# Fitting an antibody to a helical surface

How can an antibody cover exposed hydrophobic side chains while satisfying the charges and amides among them? That is the problem posed by a largely helical site on a HEPN AbiU2-like domain-containing protein from Ignavibacteriota. Every structure and outcome here is a computed prediction, with no binding measurement behind it.

Target sequence: MNLSENKLGINNLFKKFKENLLSYLYLLKSEFQEVNVLINELKNYEPFKLDVREATPTHNALNIAVVISYARNFKRSYGFNNIEEINTQLRKDFTDEENKLHKRIITERDKEFAHSDASANDIQIYYREFFSHSRKTVRQLLEKNELLMLQKMVSKIRTEIDNQIKYINN

Starting antibody Fv: VH: EVQLVQSGAEVKKPGSSVKVSCKASGGSFSKSDISWVRQAPGQGLEWMGVIAPILGTANYAQKFQGRVTITADESTSTAYMELSSLRSEDTAVYYCARRRTGSQLVESWGQGTLVTVSS VL: NFMLTQPHSVSESPGKTVTISCTRSSGSLLLHGAQWYQQRPGSAPTTVIYEIVNRPSGVPDRFSGSIDSSSNSASLTISGLKTEDEADYYCQSSNTFTGTYVFGGGTKLTVL

Folding the sequences together gives this model.
Amino acid sequence: MNLSENKLGINNLFKKFKENLLSYLYLLKSEFQEVNVLINELKNYEPFKLDVREATPTHNALNIAVVISYARNFKRSYGFNNIEEINTQLRKDFTDEENKLHKRIITERDKEFAHSDASANDIQIYYREFFSHSRKTVRQLLEKNELLMLQKMVSKIRTEIDNQIKYINN
Amino acid sequence: EVQLVQSGAEVKKPGSSVKVSCKASGGSFSKSDISWVRQAPGQGLEWMGVIAPILGTANYAQKFQGRVTITADESTSTAYMELSSLRSEDTAVYYCARRRTGSQLVESWGQGTLVTVSS
Amino acid sequence: NFMLTQPHSVSESPGKTVTISCTRSSGSLLLHGAQWYQQRPGSAPTTVIYEIVNRPSGVPDRFSGSIDSSSNSASLTISGLKTEDEADYYCQSSNTFTGTYVFGGGTKLTVL
């Protein structure tokens, strides 16, 4: 291989990585805007009950939607470490308590995927299966203070996404 | 071309602090990252931290976290590095280095500032 | 956190070719990039290669950079060695997401 072909190939690869990273960051920006909307809907829902046996089907459905919409953005990277590095960077300013809540939400998503062949991107199928199985499982609804914490977590993520877009584009 | 001019050499006692300045001329200061790099006598280059004025943030090497503060004054196009709780091991030449934000090219280095921490 | 490993020293005769390696311990050099700096005694460093393969203006074309992605290693190659190439050479890589740097330990090039 001659030197100029290797050099041109390397420079094109850097350009492609930058473009792919930007596309991913814009996708995440849209995704976390939607997560924020769902948190606000759940936070303002009445009647707000912590006992799953007393919570309305709508309350349970909103709780599932918040958990899934948040957690699906932290999919494991298969064969490429760039996504994992970004996901770690997005959470750099999380407190210990915020990291605990993050891990709980991710674990709850992972349990539900183990019971379903449905795609993580098909929230209607996941909602039906999760709601069906949760009748027999004690699960913890997100408390109001946890929703406020999750909203701060999403705000930190959205800010870092914007910072990364700004940094890359300069 | 971008030029970086640093403040003069300093002699400090252990336990004190030093603040080195780096004044940029030419280019857009707000679109530049300013890194601080030190070199002890006979040793290699050691990165200390960076400030990105466009983001208003600084990031530090873990070794210096808690002892170093890097700031910038956009109105004077000057970056500052302050190192506290000085020890004899901090005797080094301290360089500032400028690159355009988002680029990997370091376009210019300051002339270096010798800081001597006498035992 | 990652480390960059360089040989401590290399030597070669004038007119010959030398290659200096730099291996990154974690995270891909193809993502994060690599720079090479030349430093003569008493002087500030100067960039000879940036973004793995690129020369700044004024750097002779006998300086070249390359990568072996399977070993996650970048290389600086200096052909047609001249006595003025005798210097310390540092590789540098970064975290693309934070703008933070790491330098290799440096390589002393002796031309004789």

Numbering is sequential along each chain. Each trial is compared with the parent sequence, the best design up to that point.

## Light-chain CDR-L1 and heavy-chain CDR-H3

Q: Light-chain His32 hydrogen-bonds to target Glu85. What does H32Y do?

A: Predicted binding is reduced, and the mutation is dropped. The variant cannot be placed reliably, so its contacts offer no explanation.

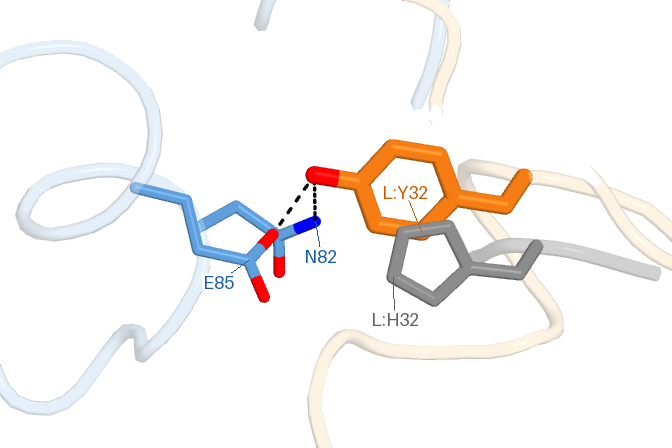
Light-chain H32Y, with the old side chain gray, the new one orange, and target Asn82 and Glu85 blue. These views use one predicted model apiece and draw its polar contacts as dashes; the description keeps to bonds found in a majority of the models.

Q: Light-chain Leu30 grazes target Ile10, Leu13 and Phe14, and light-chain Gly33 grazes that same phenylalanine. What about L30K with G33S?

A: Predicted affinity falls, and neither is kept. No dependable pose emerges; charge or crowding beside a hydrophobic patch may be responsible.

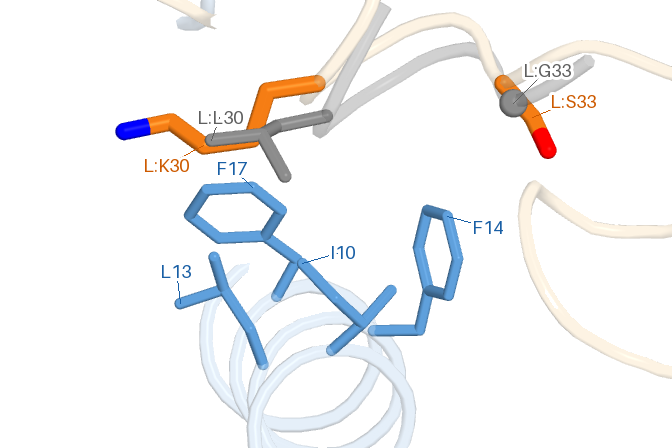
Light-chain L30K and G33S, overlaid on the earlier pose, with target Ile10, Leu13, Phe14 and Phe17.

Q: Heavy-chain Gly102 lightly contacts target Tyr167 and Asn170. How does G102E fare?

A: It is inferior by the score and is discarded. Its placement is uncertain, but glutamate may not fit where glycine does.

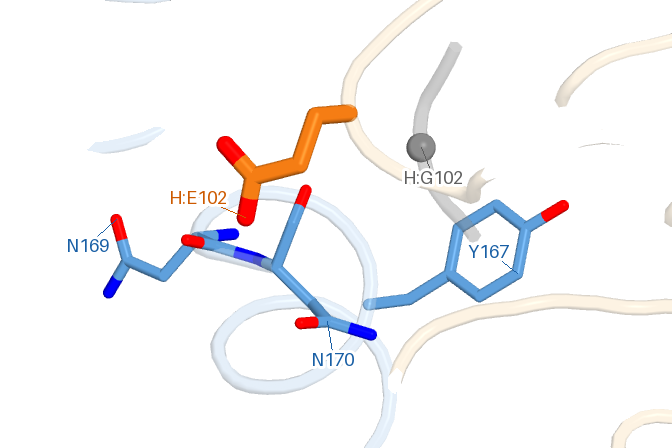
Heavy-chain G102E, overlaid on the earlier pose, with target Tyr167, Asn169 and Asn170.

Q: Light-chain Gly27 skims target Glu85, while light-chain Leu31 rests against target Phe17 and Asn82. What follows from G27H with L31T?

A: Predicted binding is improved, and both enter the parent sequence. The histidine lies against target Glu85; the threonine keeps leucine's partners and adds a hydrogen bond to target Asn82. Either could explain the gain.

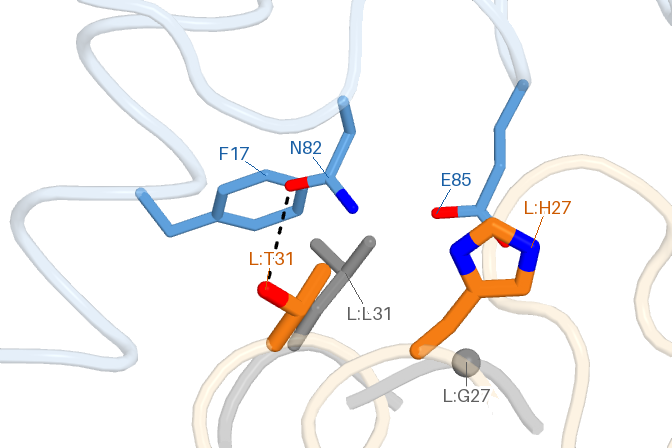
Light-chain L31T and G27H with target Phe17, Asn82 and Glu85.

Q: Heavy-chain Thr101 sits against target Tyr167 and Asn170. What happens when T101S removes its methyl group?

A: Predicted binding is essentially unchanged, and threonine stays. Serine still meets target Tyr167 and makes a backbone hydrogen bond with target Asn170, suggesting the methyl contributes little.

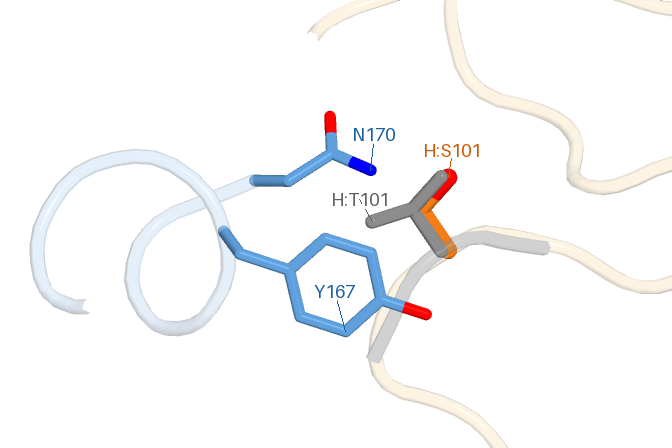
Heavy-chain T101S with target Tyr167 and Asn170.

## The heavy-chain loops, CDR-L1 and CDR-L3

Q: Heavy-chain Ile54 contacts target Lys166 and Asn170, with a backbone hydrogen bond to the lysine; light-chain His32 bonds to target Glu85. What if heavy-chain I54N accompanies light-chain H32Y?

A: Predicted affinity falls sharply, and both are dropped. There is no trustworthy pose, and the asparagine's share of the loss is unknown.

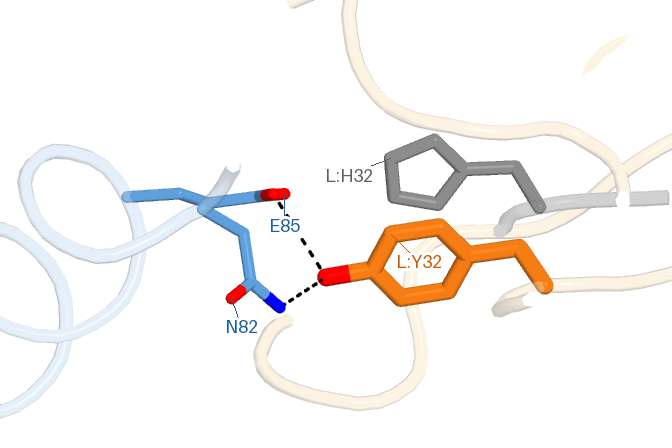
Light-chain H32Y with target Asn82 and Glu85.

Q: Heavy-chain Ile54 has those same contacts, and light-chain Asn95 just reaches target Glu85. How about heavy-chain I54R with light-chain N95R?

A: The pair is inferior by the score and is set aside. Light-chain Arg95 presses against target Glu85, but heavy-chain Arg54 only grazes isoleucine's partners. The pose shifts, making new hydrogen bonds but breaking the one from light-chain Thr31 to target Asn82, apparently a poor trade.

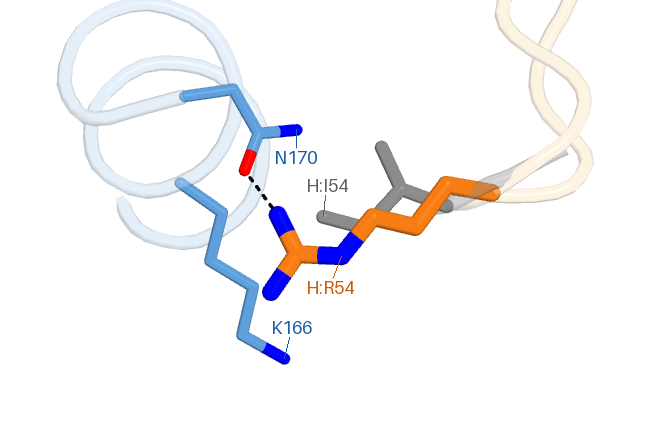
Heavy-chain I54R with target Lys166 and Asn170.

Q: Light-chain His27 leans on target Glu85, and light-chain Thr96 brushes target Phe17. What do H27G and T96I do together?

A: Predicted affinity holds about level, so the parent sequence stands. The glycine nearly loses target Glu85, the isoleucine reaches target Ile168, and heavy-chain contacts rearrange. Gains and losses may cancel.

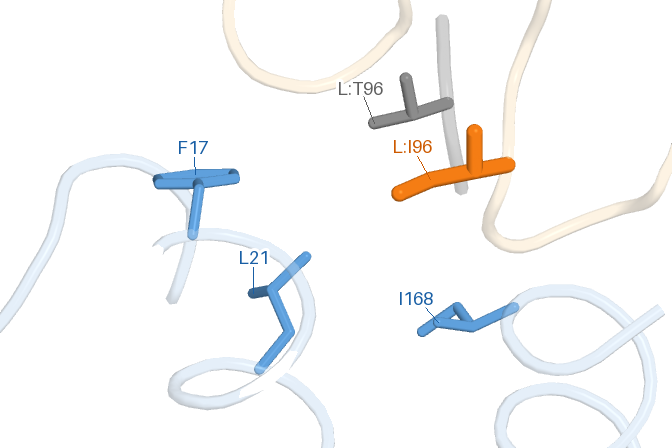
Light-chain T96I with target Phe17, Leu21 and Ile168.

Q: Heavy-chain Gln104 grazes target Phe14; light-chain Thr31 contacts target Phe17 and hydrogen-bonds to target Asn82. What of heavy-chain Q104Y with light-chain T31S?

A: Predicted binding is reduced, and neither stays. The tyrosine settles against target Phe14, but the serine loses target Asn82. That loss may outweigh the added packing, though neither mutation is tested alone.

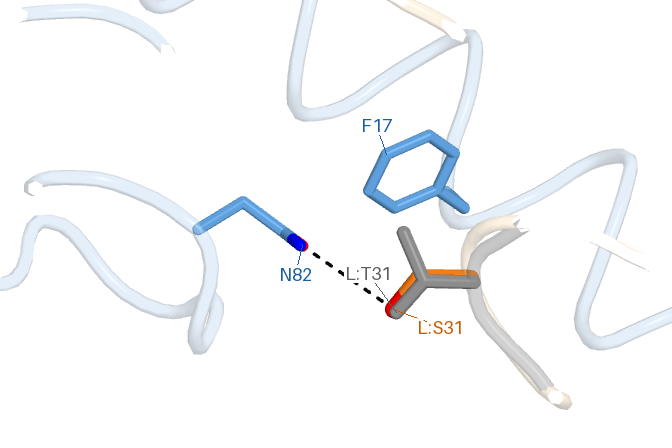
Light-chain T31S with target Phe17 and Asn82.

Q: Light-chain Thr98 makes only glancing contact with target Gln89. What does T98S bring?

A: Predicted affinity rises, and serine joins the parent sequence. Its own contact remains marginal, but hydrogen bonds appear from light-chain His27 to target Glu85 and from the light-chain Phe97 backbone to target Gln89. Perhaps a smaller side chain lets the loops settle.

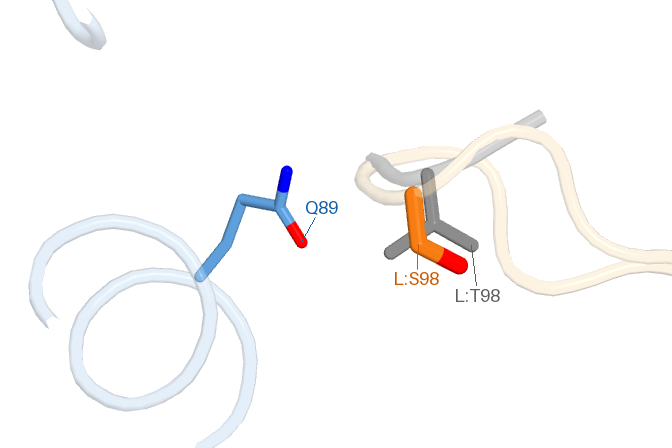
Light-chain T98S with target Gln89.

Q: Heavy-chain Asp33 lies against target Tyr167 and hydrogen-bonds to it. How does D33I compare?

A: It is far inferior by the score, so aspartate stays. Isoleucine keeps the packing but cannot accept the hydrogen bond, and heavy-chain Arg99 also loses its bond to that tyrosine. The tyrosine probably needs polar partners.

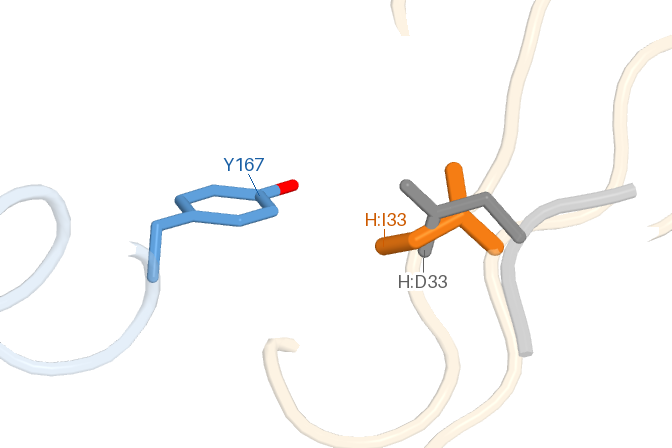
Heavy-chain D33I with target Tyr167.

Q: Light-chain Phe97 nestles among target Phe17, Leu21, Phe80, Asn82, Glu85, Ile86 and Gln89, with backbone hydrogen bonds to target Gln89 and Gln164. What follows from F97N?

A: Predicted binding is greatly reduced, and phenylalanine remains. No reliable pose is found; a small amide probably cannot fill this partly hydrophobic pocket.

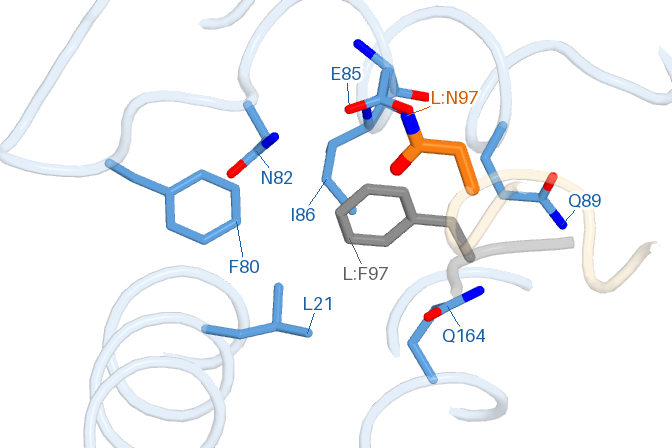
Light-chain F97N, overlaid on the earlier pose, with target residues including Leu21, Phe80 and Ile86.

Q: Light-chain Gly99 has no consistent partner on the target. What happens with G99R?

A: The variant is superior by the score and becomes the parent sequence. Arginine reaches target Tyr167, plausibly because its long, flat-ended side chain suits an aromatic ring. The light-chain framework also gains contacts with target Glu5, though light-chain Asp68 brings a like charge near it.

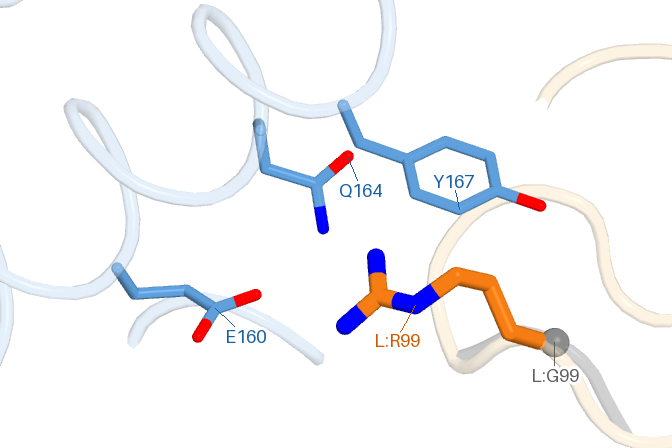
Light-chain G99R with target Glu160, Gln164 and Tyr167.

## CDR-L1, CDR-H2 and CDR-L3

Q: Light-chain Leu29 scarcely contacts target Phe14. What does L29R do?

A: Predicted affinity falls steeply, and leucine stays. Arginine meets target Asn81, while contacts change in both chains, including lost packing between light-chain His27 and target Glu85. Leucine may support the loop's shape.

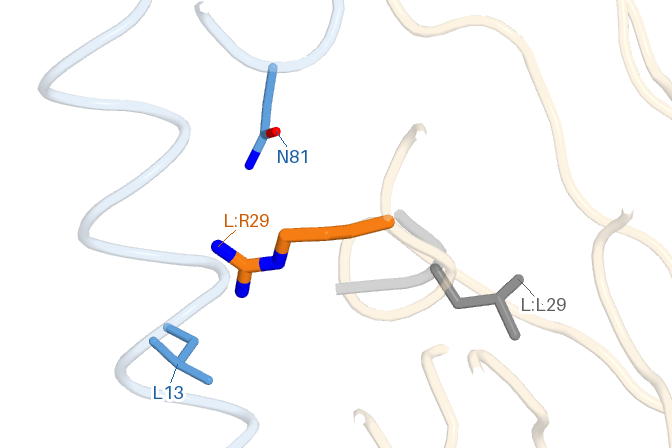
Light-chain L29R, with the old binder overlaid on the new pose, beside target Leu13 and Asn81.

Q: Light-chain His32 still hydrogen-bonds to target Glu85. How does H32Y fare in this parent sequence?

A: Predicted binding is strongly reduced, so histidine is retained. Tyrosine keeps the bond and adds packing, but light-chain Ile67 loses target Glu5 and Ile10, and heavy-chain Gly102 loses its backbone bond to target Tyr167. The larger ring may displace the wider interface.

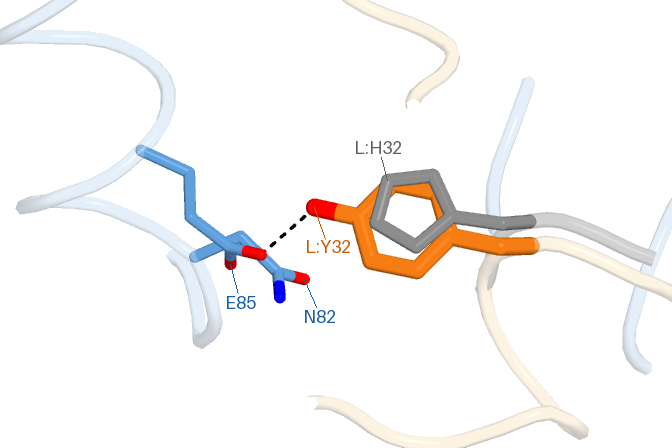
Light-chain H32Y with target Asn82 and Glu85.

Q: Heavy-chain Ile54 contacts target Asn170 and has a backbone bond to target Lys166; light-chain Ser98 skims target Gln89. What about heavy-chain I54D with light-chain S98E?

A: By the score the pair is far inferior, and it is discarded. Both acids make only faint contact, and heavy-chain Asp33 loses target Tyr167. Unpartnered charge may be costly at either position.

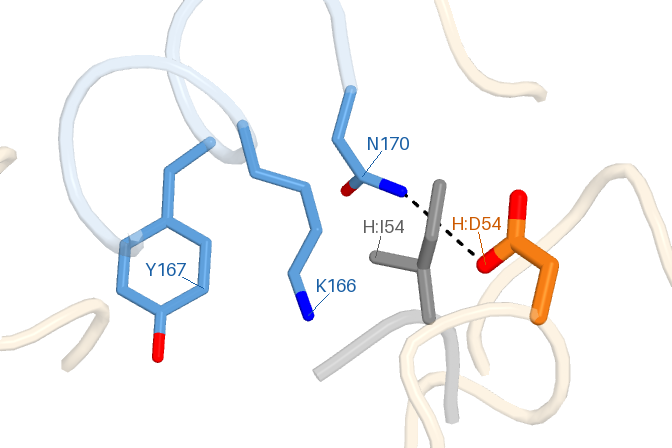
Heavy-chain I54D with target Lys166, Tyr167 and Asn170.

Q: Light-chain Phe97 occupies the pocket around target Leu21, Phe80 and Ile86. What results from F97G?

A: Predicted affinity falls a long way, and the mutation is dropped. The backbone bond to target Gln164 survives, but the pocket packing disappears, suggesting that the ring itself matters.

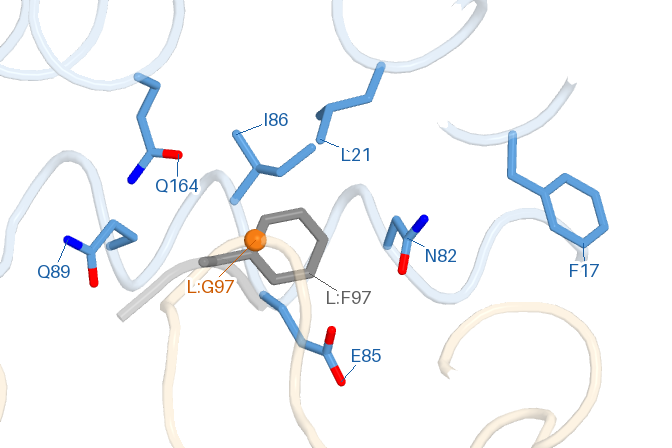
Light-chain F97G with target residues including Phe17, Leu21, Ile86 and Gln164.

## The whole interface

The best design carries light-chain G27H, L31T, T98S and G99R. Its modelled interface is confident, and its predicted binding is greatly improved over the start.

Final sequence: VH: EVQLVQSGAEVKKPGSSVKVSCKASGGSFSKSDISWVRQAPGQGLEWMGVIAPILGTANYAQKFQGRVTITADESTSTAYMELSSLRSEDTAVYYCARRRTGSQLVESWGQGTLVTVSS VL: NFMLTQPHSVSESPGKTVTISCTRSSHSLLTHGAQWYQQRPGSAPTTVIYEIVNRPSGVPDRFSGSIDSSSNSASLTISGLKTEDEADYYCQSSNTFSRTYVFGGGTKLTVL

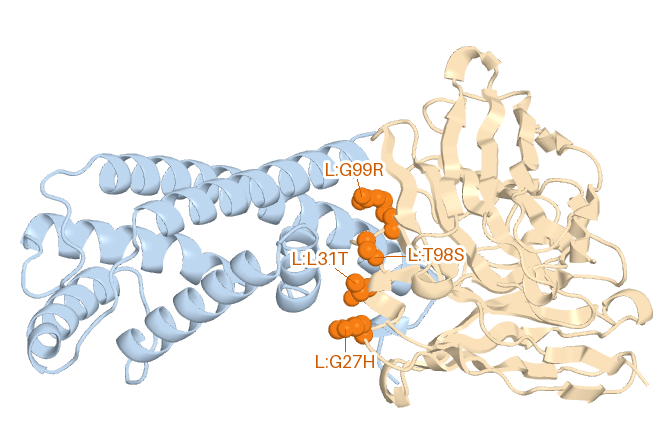
The final complex, with the target pale blue, the binder pale orange, and side chains that differ from the start as orange spheres.

What does this target want? The predictions favor an aromatic ring, light-chain Phe97, in the pocket around target Leu21 and Ile86. Around target Tyr167, they favor hydrogen bonds from heavy-chain Asp33 and Arg99, with packing from light-chain Arg99.

Near target Asn82, Glu85 and Gln89, they favor modestly sized polar residues: light-chain Thr31, His32 and Ser98. Light-chain His27 also bonds there, though its separate value is unresolved. Light-chain Leu30, Ile52 and Val53 cover the hydrophobic patch at target Ile10, Leu13 and Phe14.

The predictions argue against shrinking light-chain Phe97, making heavy-chain Asp33 nonpolar, enlarging light-chain His32 to tyrosine, or putting long charged side chains at light-chain Leu29 or heavy-chain Gly102. Polar replacements for heavy-chain Ile54 also look unfavorable, although each is tested only alongside another mutation.